# Fitting a helical minibinder to ribosomal protein uL5

The site on uL5, a large ribosomal subunit protein from Aquifex aeolicus, posed a mixed chemical problem. Its glycine-rich strands offered backbone groups but few side chains to grip, while the surrounding loops set charged residues beside hydrophobic ones. A binder had to cover this surface while compensating the polar groups it stripped of water.

Target sequence: MSATETKYVPRLYKKYKEEVVPILQKKFNYKSPMQIPRLQKIVVNMGVGEAVQDIRQLERAVEDLRAITGQQPVITRARKSEAGFKLRKGMPIGCKVTLRKERMWDFLDKLISVALPRVKDFKGLSPRSFDGRGNYAFGIAEQIVFPEIDYDKVDRIRGMDIIINTTAETDEEAFWLLSLLGLPIRSM

Starting minibinder, 93 residues: MSAEEEDRLAELQERLRRLRRATGFQQADQIAQLLGISGDPERRLRLLRRYIRYYERYLRKQPSPGAEEMLAILREALPIVEEHAREARRARR

Structure prediction before any mutation:
């Protein structure tokens, strides 16, 4: 194994600990530090319908997702057969990455600071994308908003879903957590 | 596009994610992504119409509650996507 690992602290995690936590504690009057909402994971999922007939489309999606997240994606596979969609259980249907810890914080930072500002005519994310349990998800239709994607080498426009899981118990707590971190969600 | 229309598309994306989890319909992921932010309005419209035709043909041949829900979602998105495409076309003139 390599030398002793350095103790890297993502700048957004530092903001969370130093700025966001005190604000949430004051606003919601938490009685225990364990009650303060945290980010658990970010899942980035690419559905690739063409994979059933052309596995190279899936390979390219994996390359895109690896470039964007810095982590090797896993293949997602059909859990059920559905004749109308030419699906059999176990067929590859896409790829995903589950980001935790340092990679999660760095991805969120890039999303907020680089990718979202590149969206043409962006006016904010919808406040209606919470799931009722403190999680937030939205789609991006074009991978090219991420700087790791070389526009000149794109063979196909691919979208993705970004799912942010938190320990918040309510959507309001999750909204404040994410907004204070800088995610540009419109007010309700 | 108005904030209300954007919010409706966001709600439809969440319905698609729930449908994907319940049924395994792979196209629910692709449609949710298509309705996401940053999409080209004319491409979005073309693909949405293709999905609608597919599910209309499918349902003529056999009943499927999952396919019915998929088609309902697509039809709810269509007028919003159509208006965006018209706005984009006019903006290029």
């Amino acid at each position: 194994m390599s030398a002793t690992e350095t103790k890297y602290v993502p700048r957004l995690y530092k903001k969370y600990k130093e700025e966001v936590v005190p604000i949430l504690q004051k606003k919601f009057n938490y009685k225990s530090p364990m009650q303060i909402p945290r980010l658990q994971k970010i899942v980035v999922n690419m559905g690739v319908g063409e994979a059933v007939q052309d596995i190279r489309q899936l390979e390219r999606a994996v390359e895109d997702l690896r470039a964007i997240t810095g982590q090797q994606p896993v293949i997602t596979r059909a859990r059920k057969s559905e004749a109308g969609f030419k699906l059999r259980k176990g067929m590859p249907i896409g790829c995903k990455v589950t980001l935790r810890k340092e990679r999660m914080w760095d991805f969120l930072d890039k999303l907020i600071s680089v990718a979202l500002p590149r969206v043409k005519d962006f006016k904010g994310l919808s406040p209606r994308s919470f799931d009722g349990r403190g999680n937030y998800a939205f789609g991006i239709a074009e991978q090219i908003v991420f700087p790791e994607i070389d526009y000149d080498k794109v063979d196909r426009i691919r979208g993705m879903d970004i799912i942010i899981n938190t320990t918040a118990e309510t959507d309001e707590e999750a909204f404040w957590l994410l907004s204070l971190l800088g995610l540009p969600i419109r007010s309700m | 596009m108005s904030a209300e229309e954007e919010d409706r598309l966001a709600e439809l994306q969440e319905r698609l994610r729930r449908l994907r989890r319940a049924t395994g319909f792979q196209q629910a992921d692709q449609i949710a992504q298509l309705l996401g932010i940053s999409g080209d309005p004319e491409r979005r419209l073309r693909l949405l119409r293709r999905y609608i035709r597919y599910y209309e043909r499918y349902l003529r041949k056999q009943p499927s509650p999952g396919a019915e829900e998929m088609l309902a979602i697509l039809r709810e998105a269509l007028p919003i996507v159509e208006e965006h495409a018209r706005e984009a076309r006019r903006a290029r003139r």

All structures and outcomes here were computed, and none was measured. Each mutant was made from the template, the best design up to that point, and compared with it. Residues belong to the binder unless marked as the target's.

## Lys61 to Glu

After Lys61 to Glu, the predicted interface was far less stable. Lys61, in helix 3, had no persistent target contact, yet the mutant could not be placed reliably. The contacts did not explain this result.

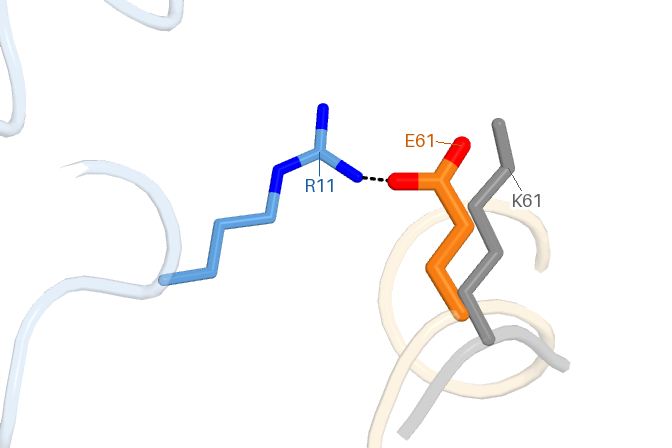
Lys61 to Glu near target Arg11, with the old binder overlaid on the new pose (old side chain gray, new orange, target blue). Only one of the repeated predictions is pictured each time, with dashes for its possible hydrogen bonds; the description keeps to bonds found in a majority of the models.

## Ala3 to Glu, Gln26 to Pro, Ile37 to Pro, Tyr54 to Glu

For this mutant, predicted affinity declined sharply, and no dependable pose emerged. Loop residue Ile37 had nestled against target Phe122, Leu125, Phe138 and Ile140, its backbone hydrogen-bonding to target Gly139 and Ala141. Gln26 had touched target Leu87 and Ile93, and Tyr54 target Phe85. The prolines may have disturbed the backbone, but no single mutation could be blamed.

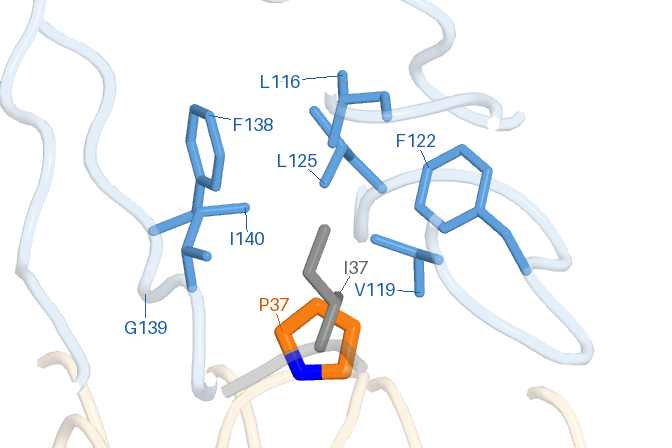
Ile37 to Pro among target Phe122, Leu125, Phe138 and Ile140.

## Ser38 to Met, Arg43 to Trp, Arg44 to Met, Tyr54 to Leu

These mutations were made together, and the computed outcome for binding was a steep decline. Ser38 had rested against target Val119, while Arg43 and Tyr54 had hydrogen-bonded to the target backbone at Ile157 and Gly84, respectively. The more hydrophobic replacements may have sacrificed those bonds, though their placement was too uncertain to tell.

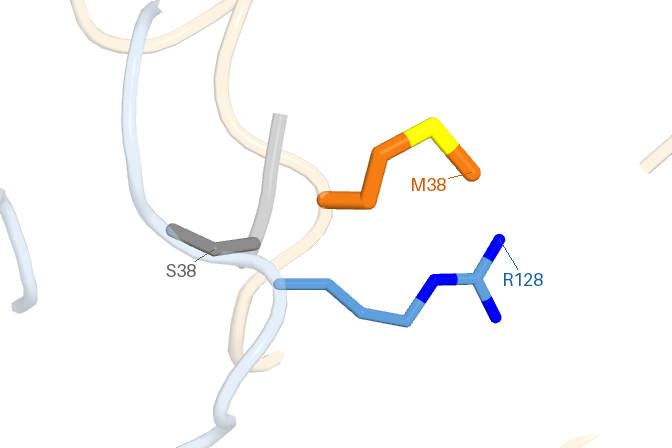
Ser38 to Met near target Arg128, with the old binder overlaid on the new pose.

## Ala3 to Phe, Gln30 to Glu, Ile37 to Val, Tyr54 to Arg

Versus the template, this mutant was predicted to be the weaker binder. Locally, it looked reasonable: Phe3 lay against target Lys123 and Arg186, Glu30 and Val37 preserved their positions' hydrogen bonds, and Arg54 formed a salt bridge with target Glu50. However, position 54 lost its bond to target Gly84, and Gln13 its bond to target Gly139. Those losses may have outweighed the gains.

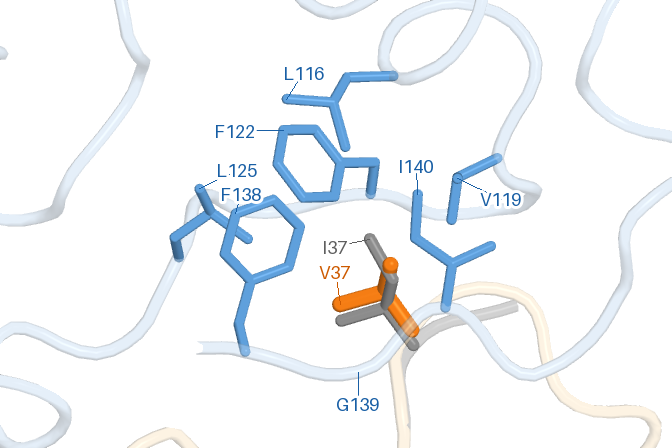
Ile37 to Val beside target Val119, Phe122 and Ile140.

## Gln26 to Val

The modelled interface after Gln26 to Val was much less stable. Gln26, in helix 2, had reached target Leu87 and Ile93, whereas the mutant found no convincing pose. Valine is shorter and branches near the backbone, so it may have suited neither the gap nor the helix.

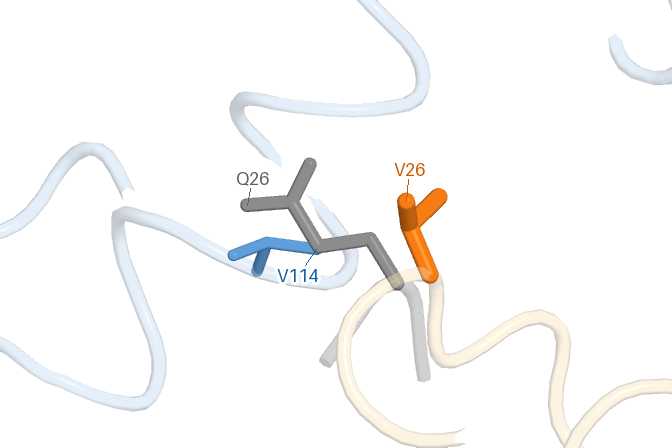
Gln26 to Val near target Val114, with the old binder overlaid on the new pose.

## Ala3 to Phe, Glu6 to Gln, Glu14 to Gln, Ile37 to Val

For this mutant, predicted affinity improved, and it replaced the starting design as the template. In helix 1, Gln6 traded a salt bridge with target Arg186 for hydrogen bonds to that residue and the backbone of target Gly124. Glu14 had only grazed target Asp131, but Gln14 bonded to the target backbone at Ser129 and Phe130.

Phe3 again met target Lys123 and Arg186, and Val37 touched target Val119 and Ile140. Both had also appeared in a losing mutant, so the amides were a tempting explanation, but their contribution was not isolated.

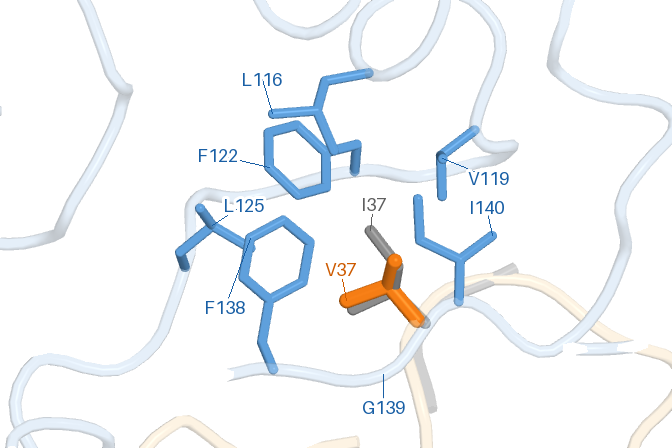
Ile37 to Val beside target Val119, Gly139 and Ile140.

## Gln33 to Ala

Gln33 to Ala brought an improvement in predicted binding and was carried forward. This helix 2 position gave up a hydrogen bond to target Gly47 but stayed against target Gly159 and Met160, and its backbone bonded to that of target Ala141. The backbones of Arg21 and Ala22 also gained bonds to target Arg79 and Lys80. A methyl group may have let the helix settle more comfortably onto the strands.

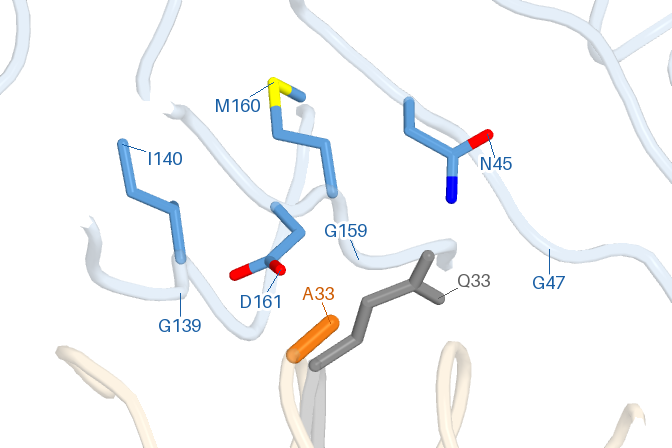
Gln33 to Ala facing target Gly47, Gly159 and Met160.

## Lys61 to Glu on the updated template

The Lys61 to Glu mutant was predicted to bind about as well as the template, and was not kept. Neither side chain held a lasting target contact. The same mutation had been very damaging in the starting design, suggesting that its effect depended on the surrounding sequence.

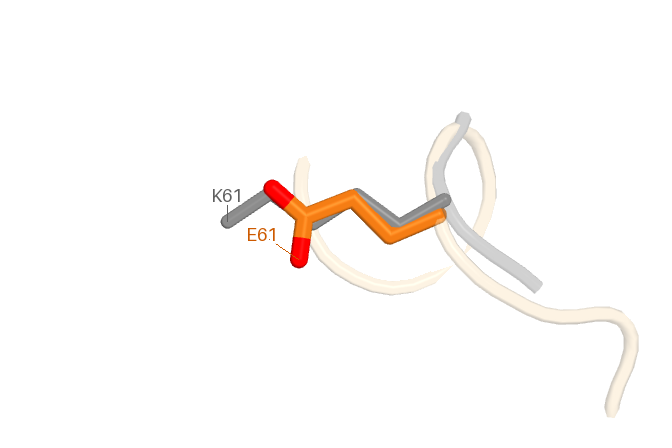
Lys61 to Glu, with no target residue close enough to draw.

## Phe3 to Glu, Asp29 to Gly, Ala33 to Gln, Val37 to Pro

After these mutations, the computed interface was far less stable, with no trustworthy pose. Phe3 had leaned on target Arg186, Asp29 had hydrogen-bonded to target Asn45, and Val37 had paired with the target backbone. Restoring Gln33 undid a favorable step, while glycine may have loosened helix 2 and proline disrupted the pairing.

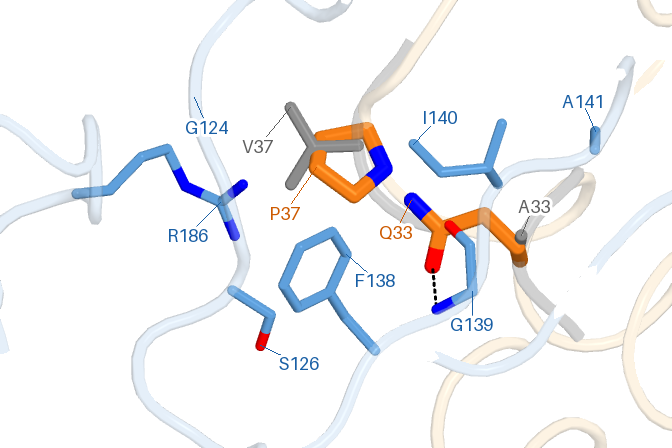
Val37 to Pro and Ala33 to Gln near target Gly139 and Ala141, with the old binder overlaid on the new pose.

## Asp7 to Ser, Gln13 to Phe, Asp40 to Arg, Tyr54 to Leu

This mutant's expected affinity fell greatly, and its position on the target was unresolved. Asp7 had hydrogen-bonded to target Ser126 and formed a salt bridge with target Arg186. Gln13 and Tyr54 had bonded to the target backbone, and Asp40's backbone to target Glu142. Removing a charge and polar side chains together probably cost too much.

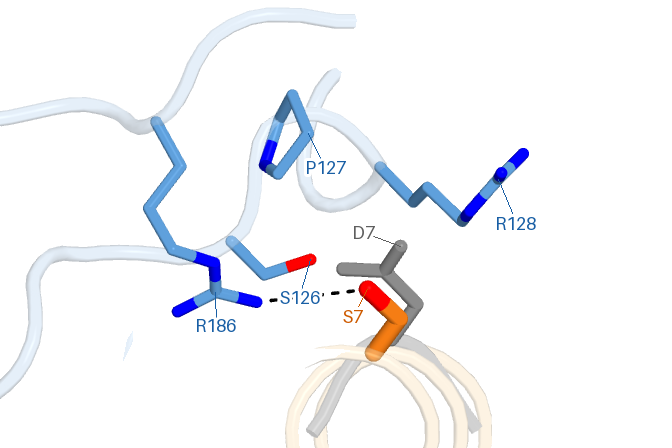
Asp7 to Ser beside target Ser126, Arg128 and Arg186.

## Arg21 to Leu

Arg21 to Leu, in helix 1, produced a large decline in predicted binding. Arg21 had bonded through its backbone to target Arg79, whereas Leu21 kept no regular contact. Farther away, Gln6 lost its bond to target Gly124, and Glu11 its salt bridge with target Arg128. Because leucine has the same backbone groups, a shift of the helix seemed a possible cause.

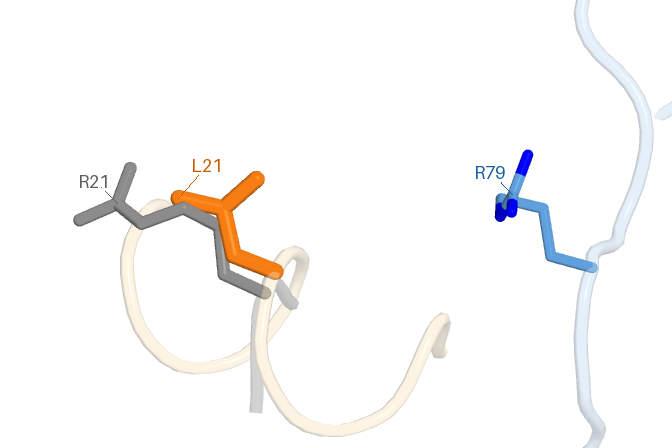
Arg21 to Leu beside target Arg79.

## Asp29 to Val, Ser38 to Gly, Gln62 to Glu, Arg93 to Gln

Versus the template, this mutant was the stronger predicted binder, and all four mutations were kept. Val29, in helix 2, rested against target Asn45 in place of a hydrogen bond. Asp29 had been near target Asp161 in the starting design, so removing its charge may have eased repulsion. Gly38 lost serine's bond to target Glu142, and positions 62 and 93 had no sustained contact before or after. Credit belonged to the set.

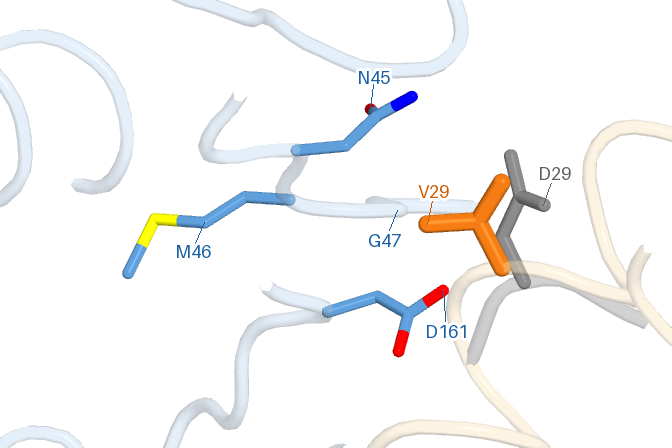
Asp29 to Val beside target Asn45 and Asp161.

## Phe3 to Asp, Gln27 to Asn, Ala33 to Gln, Val37 to Phe

The predicted interface after these mutations was much less stable, and no pose was credible. Phe3 had covered target Lys123 and Arg186, and Gln27 had touched target Phe85. Ala33 and Val37 had sat against the target's strands, where larger side chains may have caused crowding.

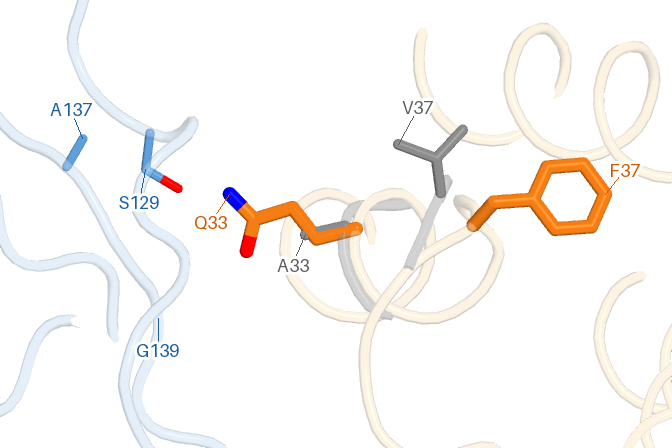
Ala33 to Gln and Val37 to Phe near target Ser129, Ala137 and Gly139, with the old binder overlaid on the new pose.

## Gln6 to Phe, Asp7 to Trp, Gln14 to Ser, Phe25 to Tyr

For this mutant, computed affinity dropped steeply, leaving the pose uncertain. Gln6, Asp7 and Gln14 had formed a polar network with target Gly124, Ser126, Ser129 and Arg186, which bulky rings and a short serine probably could not reproduce. The mutation of Phe25, previously against target Glu82 and Ala83, could not be judged separately.

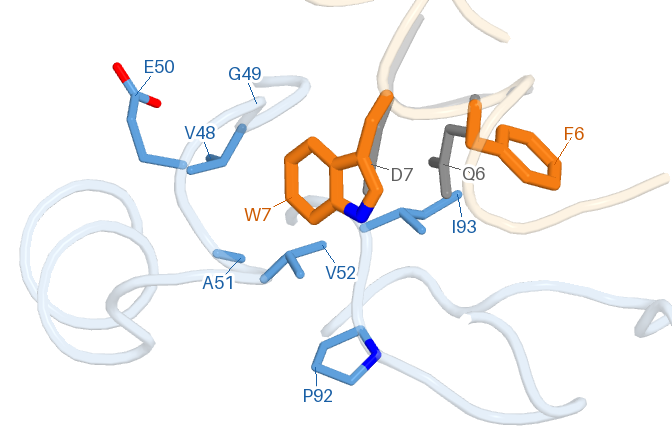
Asp7 to Trp and Gln6 to Phe near target Val48, Glu50 and Ile93, with the old binder overlaid on the new pose.

## Arg21 to Gln, Thr23 to Glu, Phe25 to Lys, Arg43 to Asn

With these mutations, the predicted outcome for binding was a decline. Lys25 gained a salt bridge with target Glu82, and positions 21 and 23 stayed peripheral. Asn43, perhaps too short, lost arginine's packing and hydrogen bond to target Ile157. The new charge pair apparently did not compensate for losses elsewhere.

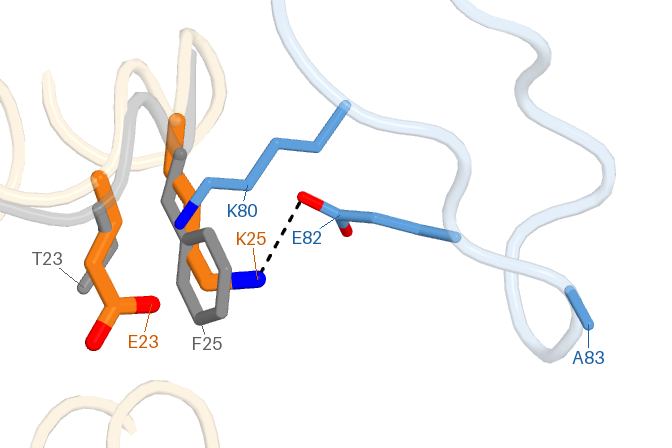
Phe25 to Lys and Thr23 to Glu beside target Lys80, Glu82 and Ala83.

## Arg21 to Tyr, Thr23 to Asp, Ala33 to Tyr, Ser64 to His

This mutant was expected to bind more weakly than the template. Tyr33 added a bond to the backbone of target Gly47 and touched target Gly139, while His64 lost serine's bond to target Glu82. Positions 21 and 23 still only brushed the target. The result fitted a preference for a small residue at position 33 without isolating it.

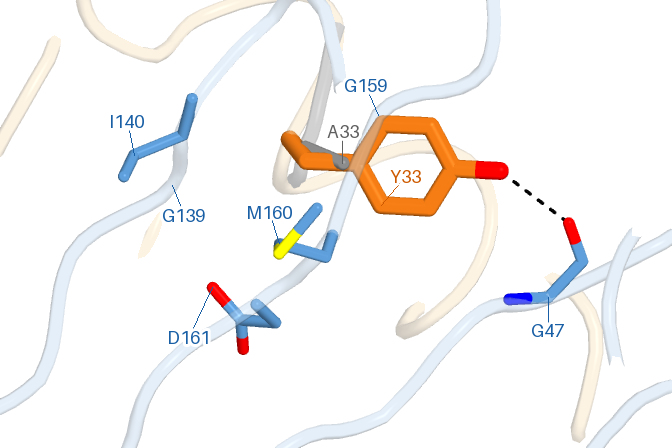
Ala33 to Tyr among target Gly47, Gly139, Gly159 and Met160.

## Gln6 to Glu

After Gln6 to Glu, the modelled interface was about as stable as before, so the template kept Gln6. Glutamate exchanged hydrogen bonds to target Gly124 and Arg186 for a salt bridge with the latter, apparently an even trade.

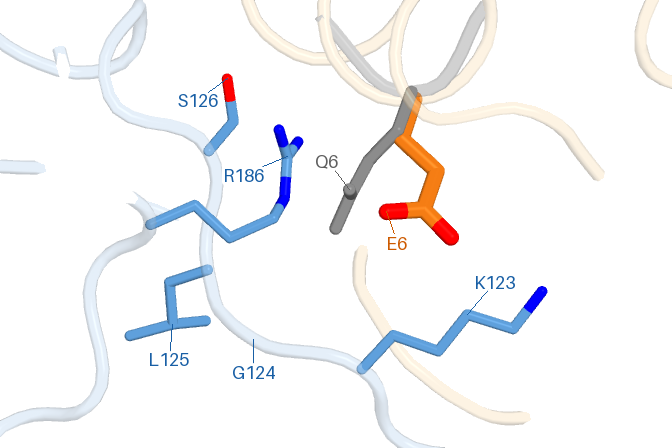
Gln6 to Glu beside target Gly124 and Arg186.

## Val37 to Pro

For the Val37 to Pro mutant, predicted affinity declined. Pro37 touched target Phe122 and kept the backbone bond with target Ala141, but lost the one with target Gly139. Proline has no backbone amide hydrogen to donate, which plausibly explained the loss.

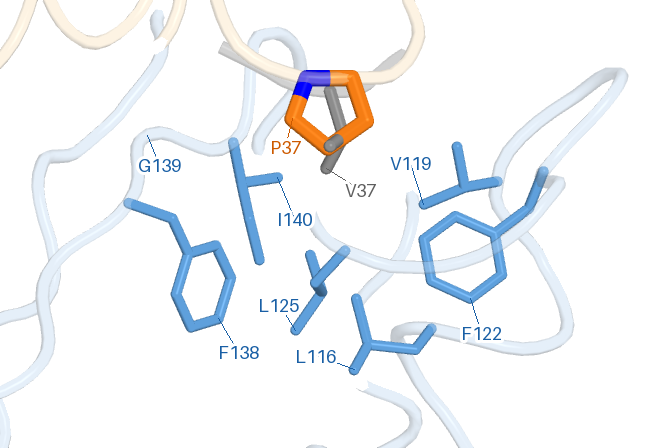
Val37 to Pro beside target Phe122, Gly139 and Ile140.

## The best design and what the target favored

The best design came from the mutant combining Asp29 to Val, Ser38 to Gly, Gln62 to Glu and Arg93 to Gln. It inherited Ala3 to Phe, Glu6 to Gln, Glu14 to Gln, Gln33 to Ala and Ile37 to Val. Its predicted binding was far better than at the start, and its interface was modelled with confidence.

Final sequence: MSFEEQDRLAELQQRLRRLRRATGFQQAVQIAALLGVGGDPERRLRLLRRYIRYYERYLRKEPSPGAEEMLAILREALPIVEEHAREARRARQ

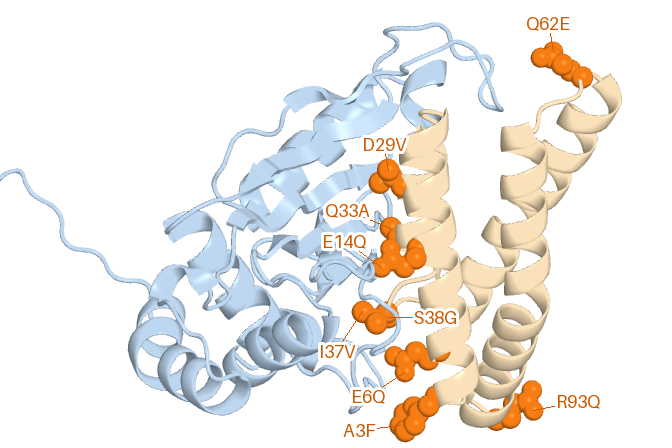
The final complex, with the target pale blue, the binder pale orange and side chains that differ from the start as orange spheres.

Against the target's strands, the predictions favored compact, uncharged side chains. The clearest case was Ala33, on target Gly159 and Met160. Val29 and Val37 fitted this pattern but arrived with other mutations, and position 37 appeared to need a backbone free to pair with target Gly139 and Ala141.

Along helix 1, they favored a mostly polar face: Asp7, Glu11 and Arg17 opposite target Arg186, Arg128 and Asp161, with Gln13 and Gln14 bonding to the target backbone. Position 6 accepted glutamine or glutamate. Elsewhere, the long polar side chains of Gln26, Gln30 and Arg43 reached target Ile93, Gly49 and Ile157, while the rings of Phe25, Tyr54, Tyr55 and Tyr58 lined the target loop from Glu82 to Phe85.

Single mutations argued against leucine at position 21, valine at 26 and proline at 37. Combined mutations suggested, less directly, avoiding bulk at position 33 and hydrophobic replacements for side chains that supplied the target's polar partners.